The target is a STAS domain-containing protein from Planctomycetota, possibly a single domain of the full protein.

Target sequence: MSLKDWSDNIILAELQDDPLFSDDLNSLHESVERRGGCHVVLDFAAVNYLNSSNIAKLLKLRKMMTSTALGKLRLCGIKTGVWGVFLVTGLDKIFDFCDDVPSGLASVQLS

Starting nanobody, numbered sequentially along the chain: QVQLQESGGGLVQPGGSLRLSCAASGTSLGDNALGWYRQAPGKERELVASIFDGDITFYAESVEGRFTISRDNVKNTLYLQMNSLKPEDTAMYYCRDIENDSWGQGTQVTVSS

Folding the sequences together gives this model.
Amino acid sequence: MSLKDWSDNIILAELQDDPLFSDDLNSLHESVERRGGCHVVLDFAAVNYLNSSNIAKLLKLRKMMTSTALGKLRLCGIKTGVWGVFLVTGLDKIFDFCDDVPSGLASVQLS
Amino acid sequence: QVQLQESGGGLVQPGGSLRLSCAASGTSLGDNALGWYRQAPGKERELVASIFDGDITFYAESVEGRFTISRDNVKNTLYLQMNSLKPEDTAMYYCRDIENDSWGQGTQVTVSS
């Protein structure tokens, strides 16, 4: 199970490479929209690469969550090989990152 | 249908300036993540600059300090101000709506003495 309701207002998404990445992002977008807002923690520990479609879906999710104050979004556990994609595209400037899931979960529960 | 149309390219001397425009129709650019890319002959297309919501900007190292990305939501237009142009800036320049994965047709910039 890739999407988990960690609590009433927090979804944990344990992401994987495509096609599961895209499936989970689509499902996550629908779930956040349906709820009218929640916190989201994305676990990248099993993600080995990102493509342009994956990036577009991440940006759409971010926009939905930030435009209506729907909740906090945290990207956790990004491997060194994937981190380069964020740096060369400037995505490191617009997302909030955590080293691991426990840190991400703690950060969305505070403030 | 999203349509993006670049303009403002041309021939310019080293040290000169150009302002590229990318007019959008069929969608609002709004606060979408947008970017300018370029492709020189024999090279891969590369990101030059991007702008995100809240007007957060990113620039490739090769153009930082010389190029400025901006947008005008009233005109629904993305801009790239290019100053201190160098011969290595010669390329076809494309605008992109990153969120919709839409590309323009490109505008040629040639920097030559």
């Amino acid at each position: 199970m890739s999407l988990k309701d960690w609590s009433d207002n927090i979804i944990l998404a344990e992401l994987q490479d495509d096609p599961l990445f895209s499936d989970d992002l689509n499902s996550l977008h629908e779930s956040v929209e349906r709820r009218g807002g929640c916190h989201v923690v994305l676990d990248f520990a099993a993600v080995n690469y990102l493509n342009s479609s994956n990036i577009a879906k991440l940006l759409k999710l971010r926009k939905m969550m930030t435009s209506t104050a729907l909740g906090k979004l945290r990207l956790c556990g990004i491997k060194t090989g994937v981190w380069g994609v964020f740096l060369v595209t400037g995505l490191d400037k617009i997302f909030d990152f955590c080293d691991d899931v426990p840190s991400g979960l703690a950060s969305v529960q505070l403030s | 249908q999203v349509q993006l149309q670049e303009s403002g390219g041309g021939l310019v001397q080293p040290g000169g300036s150009l302002r590229l425009s990318c007019a959008a129709s069929g969608t609002s650019l709004g606060d979408n993540a947008l970017g300018w890319y370029r492709q020189a002959p024999g090279k891969e297309r590369e990101l030059v600059a991007s702008i995100f919501d809240g007007d957060i900007t990113f620039y490739a190292e090769s153009v930082e300090g010389r190029f400025t990305i901006s947008r005008d939501n009233v005109k629904n237009t993305l801009y790239l101000q290019m100053n201190s142009l160098k011969p290595e800036d010669t390329a076809m320049y494309y605008c992109r709506d990153i969120e919709n994965d839409s590309w323009g047709q490109g505008t040629q910039v040639t920097v030559s003495s």

All structures and binding effects described here are computed predictions, and none has been measured.

## Variant 1: I56→Y

The binder's I56, in CDR2, packs against I94 on a target helix. With tyrosine in its place, computed binding goes down. The variant has no reliable pose, so its contacts cannot be read, though the ring may be too bulky for the site. The starting design remains the current lead.

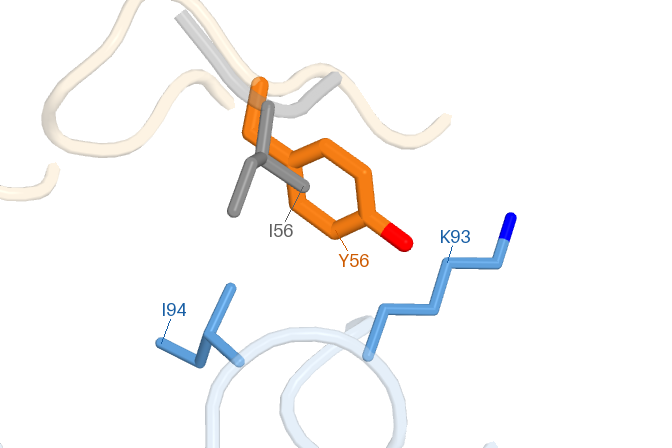
I56→Y beside target K93 and I94, with the old side chain gray, the new one orange and target residues blue. In every panel, a dashed line is a polar contact in that particular model; the description keeps to bonds found in a majority of the models.

## Variant 2: S50→N

S50, also in CDR2, only grazes the target's T89. Swapping it for asparagine greatly improves predicted binding, and this variant becomes the current lead.

N50 forms a hydrogen bond to the backbone of T89, while the binder's F58 loses its packing on target K93. The longer amide side chain probably reaches a polar partner that serine is too short to engage.

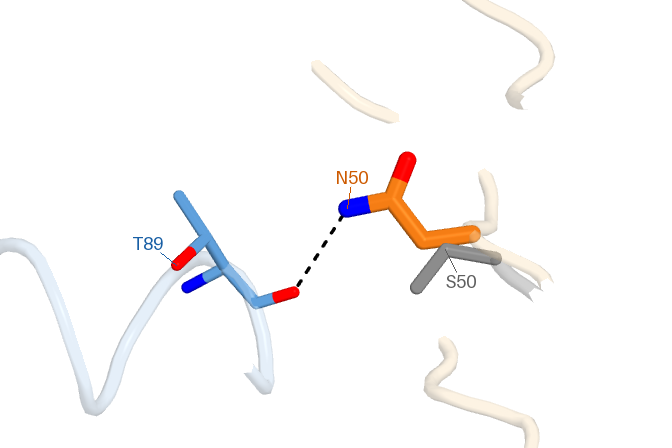
S50→N near the target's T89.

## Variant 3: E99→G

In CDR3, E99 lies against target L59 and K60 and makes a salt bridge with K63. Computed binding goes down sharply with glycine, and the swap is dropped.

No dependable pose emerges. Glycine removes both the charge and the packing surface and makes the loop more flexible, any of which could contribute.

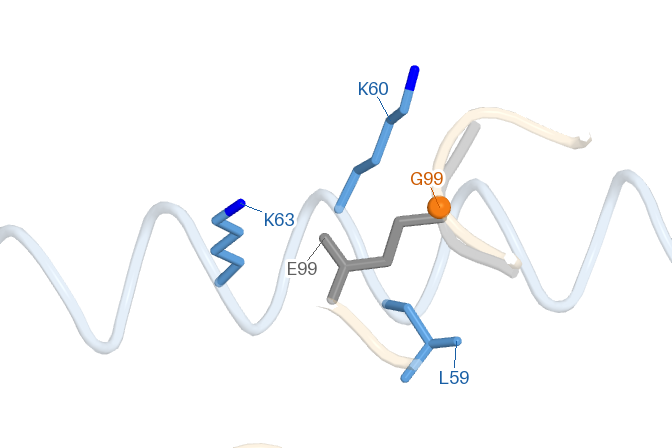
E99→G laid onto the earlier design's pose, with target L59, K60 and K63.

## Variant 4: E99→I

Isoleucine now replaces the same glutamate, trading its charged contact with target K63 for a branched hydrocarbon. Predicted binding is essentially unchanged, so the current lead keeps E99.

I99 packs against L59, K60 and K63 of the target. Lysine has a long nonpolar stem, and packing along it may make up for the missing salt bridge. A negative charge is therefore not strictly required here, at least in this background.

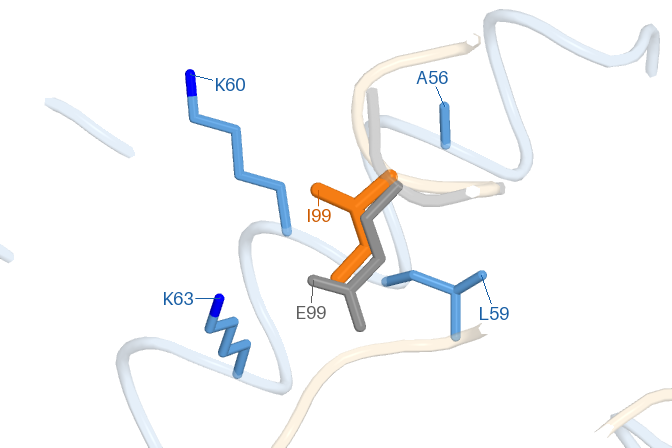
E99→I among target A56, L59, K60 and K63.

## Variant 5: F58→A

The ring of CDR2 residue F58 rests on target V88, T89 and the loop residue G90. Cut back to alanine, the design is superior by the score and takes over as the current lead.

A58 makes only glancing contact with T89, G90 and K93, but the binder's framework residue L47 now packs on V88. Removing the ring may let neighboring side chains settle closer to the target. A large residue in contact is not necessarily a useful one.

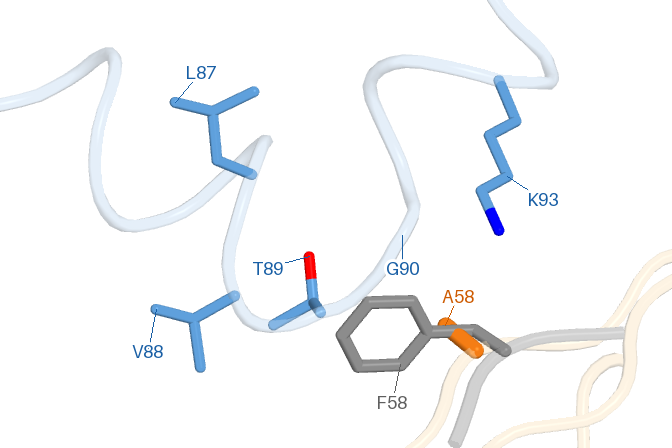
F58→A with target L87, V88, T89, G90 and K93.

## Variant 6: E99→L

In the current lead, E99 packs on target L59 and pairs with K63. The modelled interface deteriorates badly when it becomes leucine, and the swap is not kept.

L99 finds no stable contact and the pose shifts. The binder also loses the salt bridge from D31 to K63, the packing of L47 on V88, and a hydrogen bond from D101 to target S52. Since isoleucine was tolerated, lost charge alone is an unlikely explanation. Leucine's different branching may matter, as may the alanine now at binder position 58.

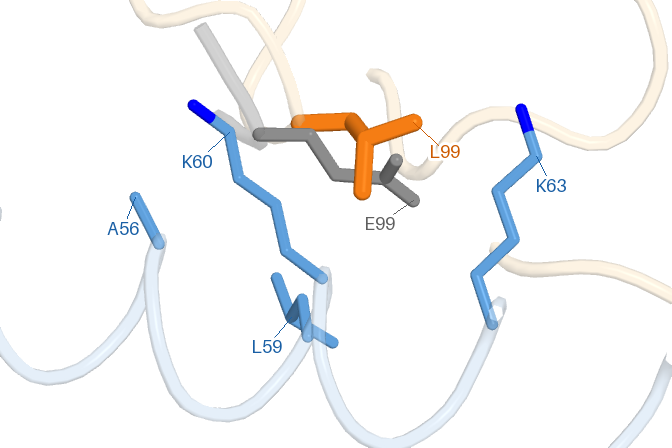
E99→L beside target A56, L59, K60 and K63.

## Variant 7: A33→D

A33 in CDR1 sets its methyl group against the target's L59. Aspartate here reduces predicted binding, so alanine stays.

D33 still touches L59, and the binder's D31 and E99 gain contacts with K63. However, L47 leaves V88, D53 loses its salt bridge to target R62, and D101 loses its hydrogen bond to S52. A carboxylate next to leucine probably gives up water without gaining a partner, unsettling the fit.

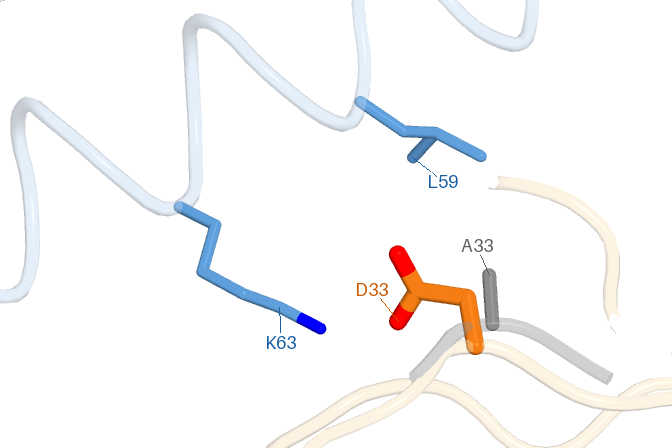
A33→D with the target's L59 and K63.

## Variant 8: N100→Q

N100 in CDR3 just brushes target K60. Lengthening it to glutamine leaves computed binding about level, and the current lead stands.

Q100 touches K60 just as lightly, suggesting a peripheral position. The hydrogen bond between binder D101 and target S52 disappears at no clear cost.

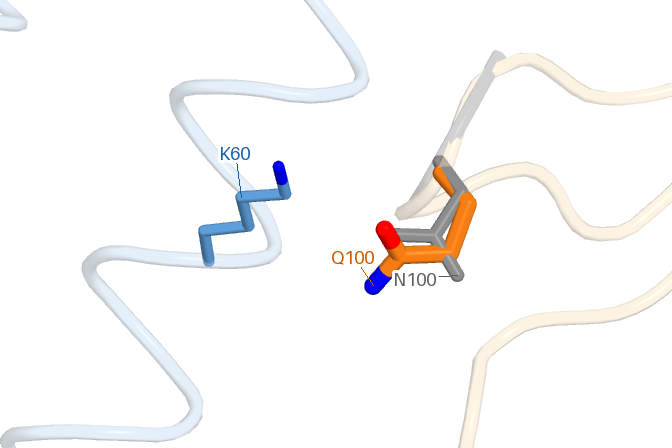
N100→Q near the target's K60.

## Variant 9: I56→A

The binder's I56 now packs on both K93 and I94 of the target. With alanine, the variant is far inferior by the score and is set aside.

The new methyl group scarcely reaches I94, and the bond from D101 to target S52 is lost. Isoleucine's bulk probably covers nonpolar surface that alanine leaves exposed. The same truncation that helped at position 58 is costly two residues away.

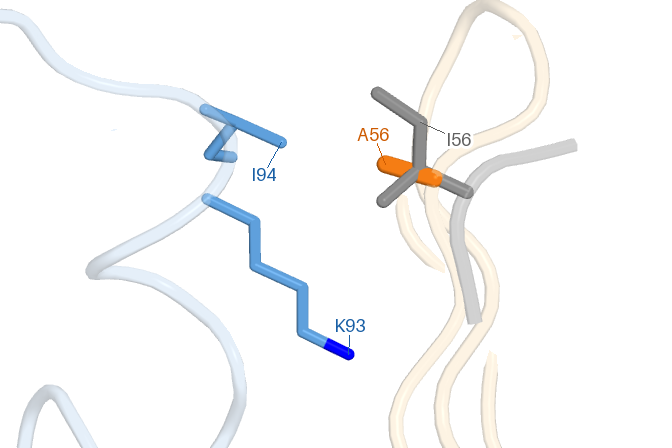
I56→A facing target K93 and I94.

## Variant 10: E99→K

This swap reverses the charge of E99, which touches target L59 and forms a salt bridge with K63. Predicted binding is severely reduced, and glutamate is retained.

The complex cannot be modelled with confidence. Repulsion is a plausible cause, because the new lysine would face the target's own K60 and K63.

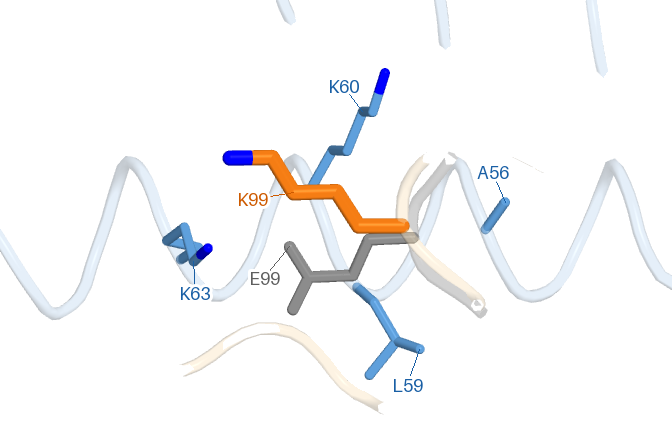
E99→K laid onto the earlier design's pose, with target A56, L59, K60 and K63.

## Variant 11: I56→P

Proline replaces the binder's isoleucine against target K93 and I94. The modelled interface deteriorates, leaving the current lead in place.

P56 keeps both contacts, and the binder's F52 gains packing on T89. Yet D53 no longer pairs with R62, nor D101 with target S52. Proline offers some nonpolar surface, but its constrained backbone may distort CDR2.

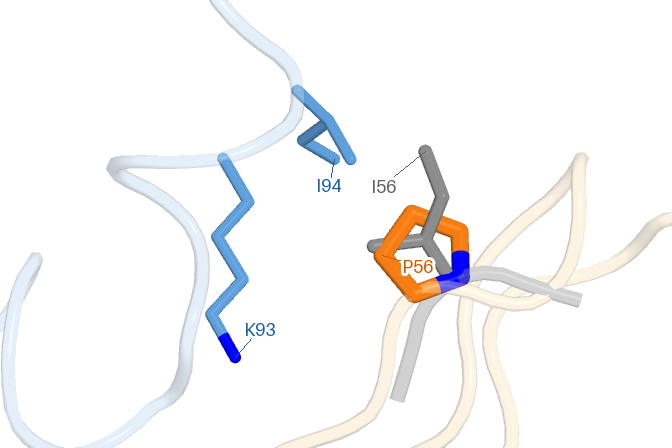
I56→P against target K93 and I94.

## Variant 12: I56→Y

Tyrosine returns to binder position 56, this time in the lead carrying S50→N/F58→A, where isoleucine contacts target K93 and I94. Computed binding goes down steeply, and I56 stays.

Y56 packs on I94 but no longer on K93. Taken with alanine and proline, this suggests that the site selects for isoleucine's size and shape, beyond nonpolar character alone.

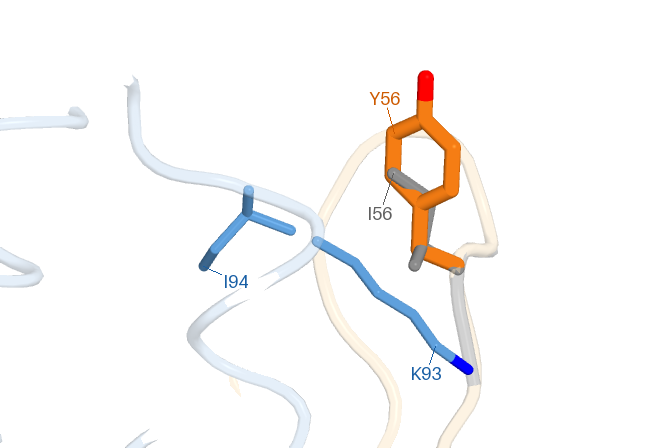
I56→Y alongside target K93 and I94.

## Variant 13: I98→L

I98 in CDR3 packs against L59 on a target helix. Its isomer leucine improves predicted binding and is carried forward in the current lead.

L98 has the same partner, so the contacts do not explain the gain. Moving the branch point one carbon farther from the backbone may give a closer fit.

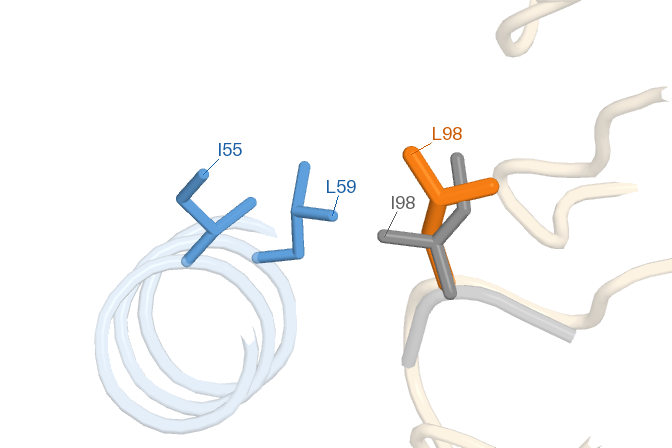
I98→L with the target's I55 and L59.

## Variant 14: D101→T

D101 in CDR3 packs against target S52 and hydrogen-bonds to it. Threonine makes the design much inferior by the score, and is not adopted.

T101 has no persistent target contact, and the binder takes a different pose. The hydrogen bond was lost harmlessly with N100→Q, so it is unlikely to be the whole reason. Aspartate may also help hold CDR3 in shape.

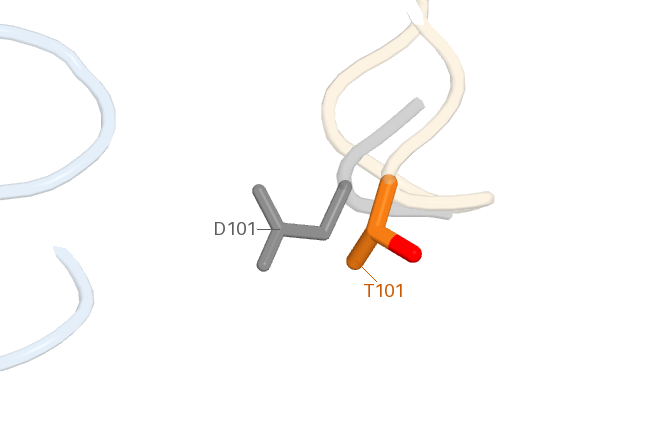
D101→T with the old binder laid onto the new pose and no target residue close enough to draw.

## Variant 15: S28→T

S28 in CDR1 has no lasting contact with the target. Predicted binding is about the same with threonine, and the current lead keeps serine. T28 also stays clear of the target, so its extra methyl group presumably has nothing to pack against.

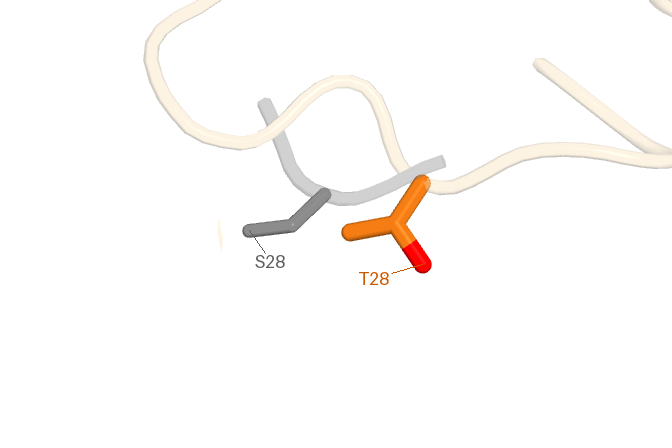
S28→T, with no target residue near enough to show.

## Variant 16: D53→L

The binder's D53, in CDR2, forms a salt bridge with target R62. Computed binding goes down when leucine takes its place, so aspartate remains.

L53 packs on target T66 instead. The binder's F52 gains contact with L59, and E99 with K60 and K63, while L47 loses V88. The added packing apparently fails to repay the lost charge pair and the accompanying rearrangement.

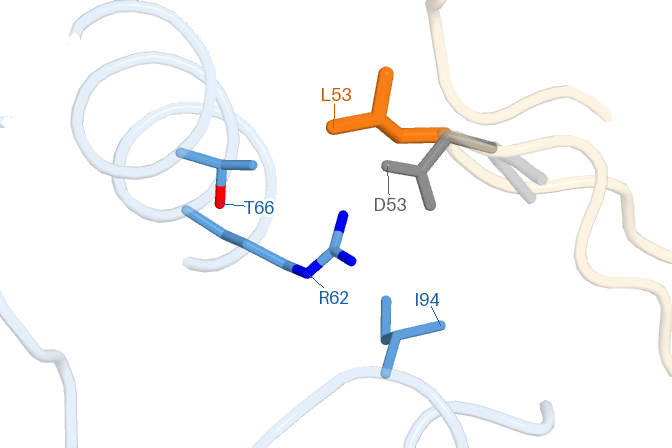
D53→L with target R62, T66 and I94.

## Variant 17: L29→I

L29 in CDR1 makes no steady contact with the target. Changing it to isoleucine leaves predicted binding essentially unchanged, and the swap is not kept. I29 stays off the interface too, which probably explains why exchanging isomers matters so little here compared with position 98.

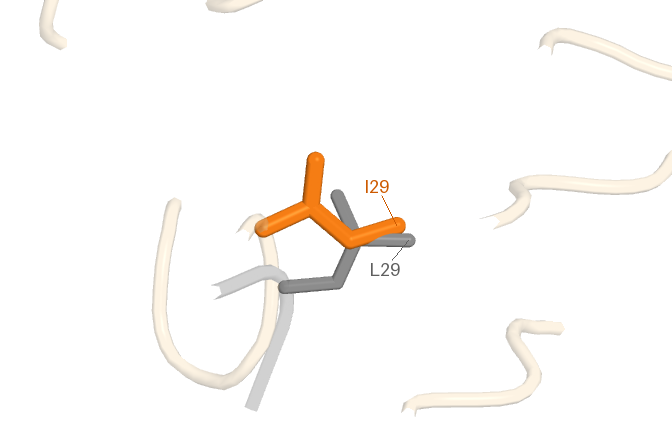
L29→I, with no target residue close enough to draw.

## What the target wants

The best design overall carries S50→N/F58→A/I98→L. Its predicted binding is greatly improved over the start, and its interface is modelled with confidence.

Final sequence: QVQLQESGGGLVQPGGSLRLSCAASGTSLGDNALGWYRQAPGKERELVANIFDGDITAYAESVEGRFTISRDNVKNTLYLQMNSLKPEDTAMYYCRDLENDSWGQGTQVTVSS

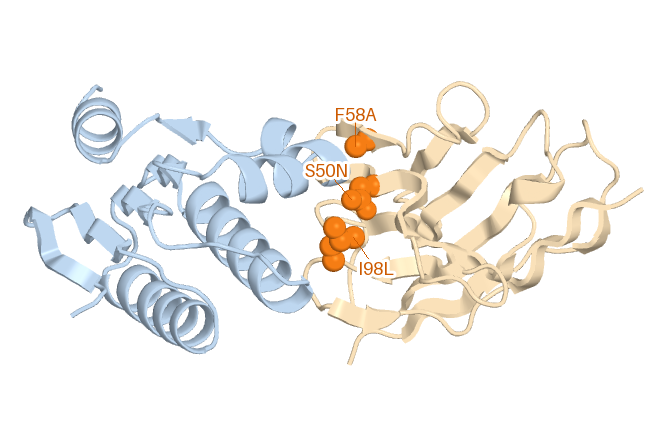
The final complex, with the target pale blue, the binder pale orange and side chains that differ from the start as orange spheres.

The predictions favor nonpolar side chains of well-matched shape on the target's nonpolar surfaces. At target L59, this means a small residue at binder position 33 and leucine at 98. At target K93 and I94, it means isoleucine at binder position 56. The binder's F52, never varied, covers G90, L91 and I94, while the backbone of its T57 hydrogen-bonds to K93.

Near target V88 and T89, the predictions favor asparagine at binder position 50, which reaches the T89 backbone and gives the largest gain. Alanine suits position 58, apparently leaving room for the binder's L47 to meet V88.

The target's basic residues are met by acidic and polar partners: binder D53 pairs with R62, and binder D31, N32 and E99 engage K63. Isoleucine can stand in at 99 in the one background tried. Aspartate is preferred over threonine at 101, beside target S52, while conservative swaps at binder positions 28, 29 and 100 make little difference.

The predictions argue against aspartate at binder position 33, leucine at 53, tyrosine, alanine or proline at 56, and glycine, leucine or lysine at 99.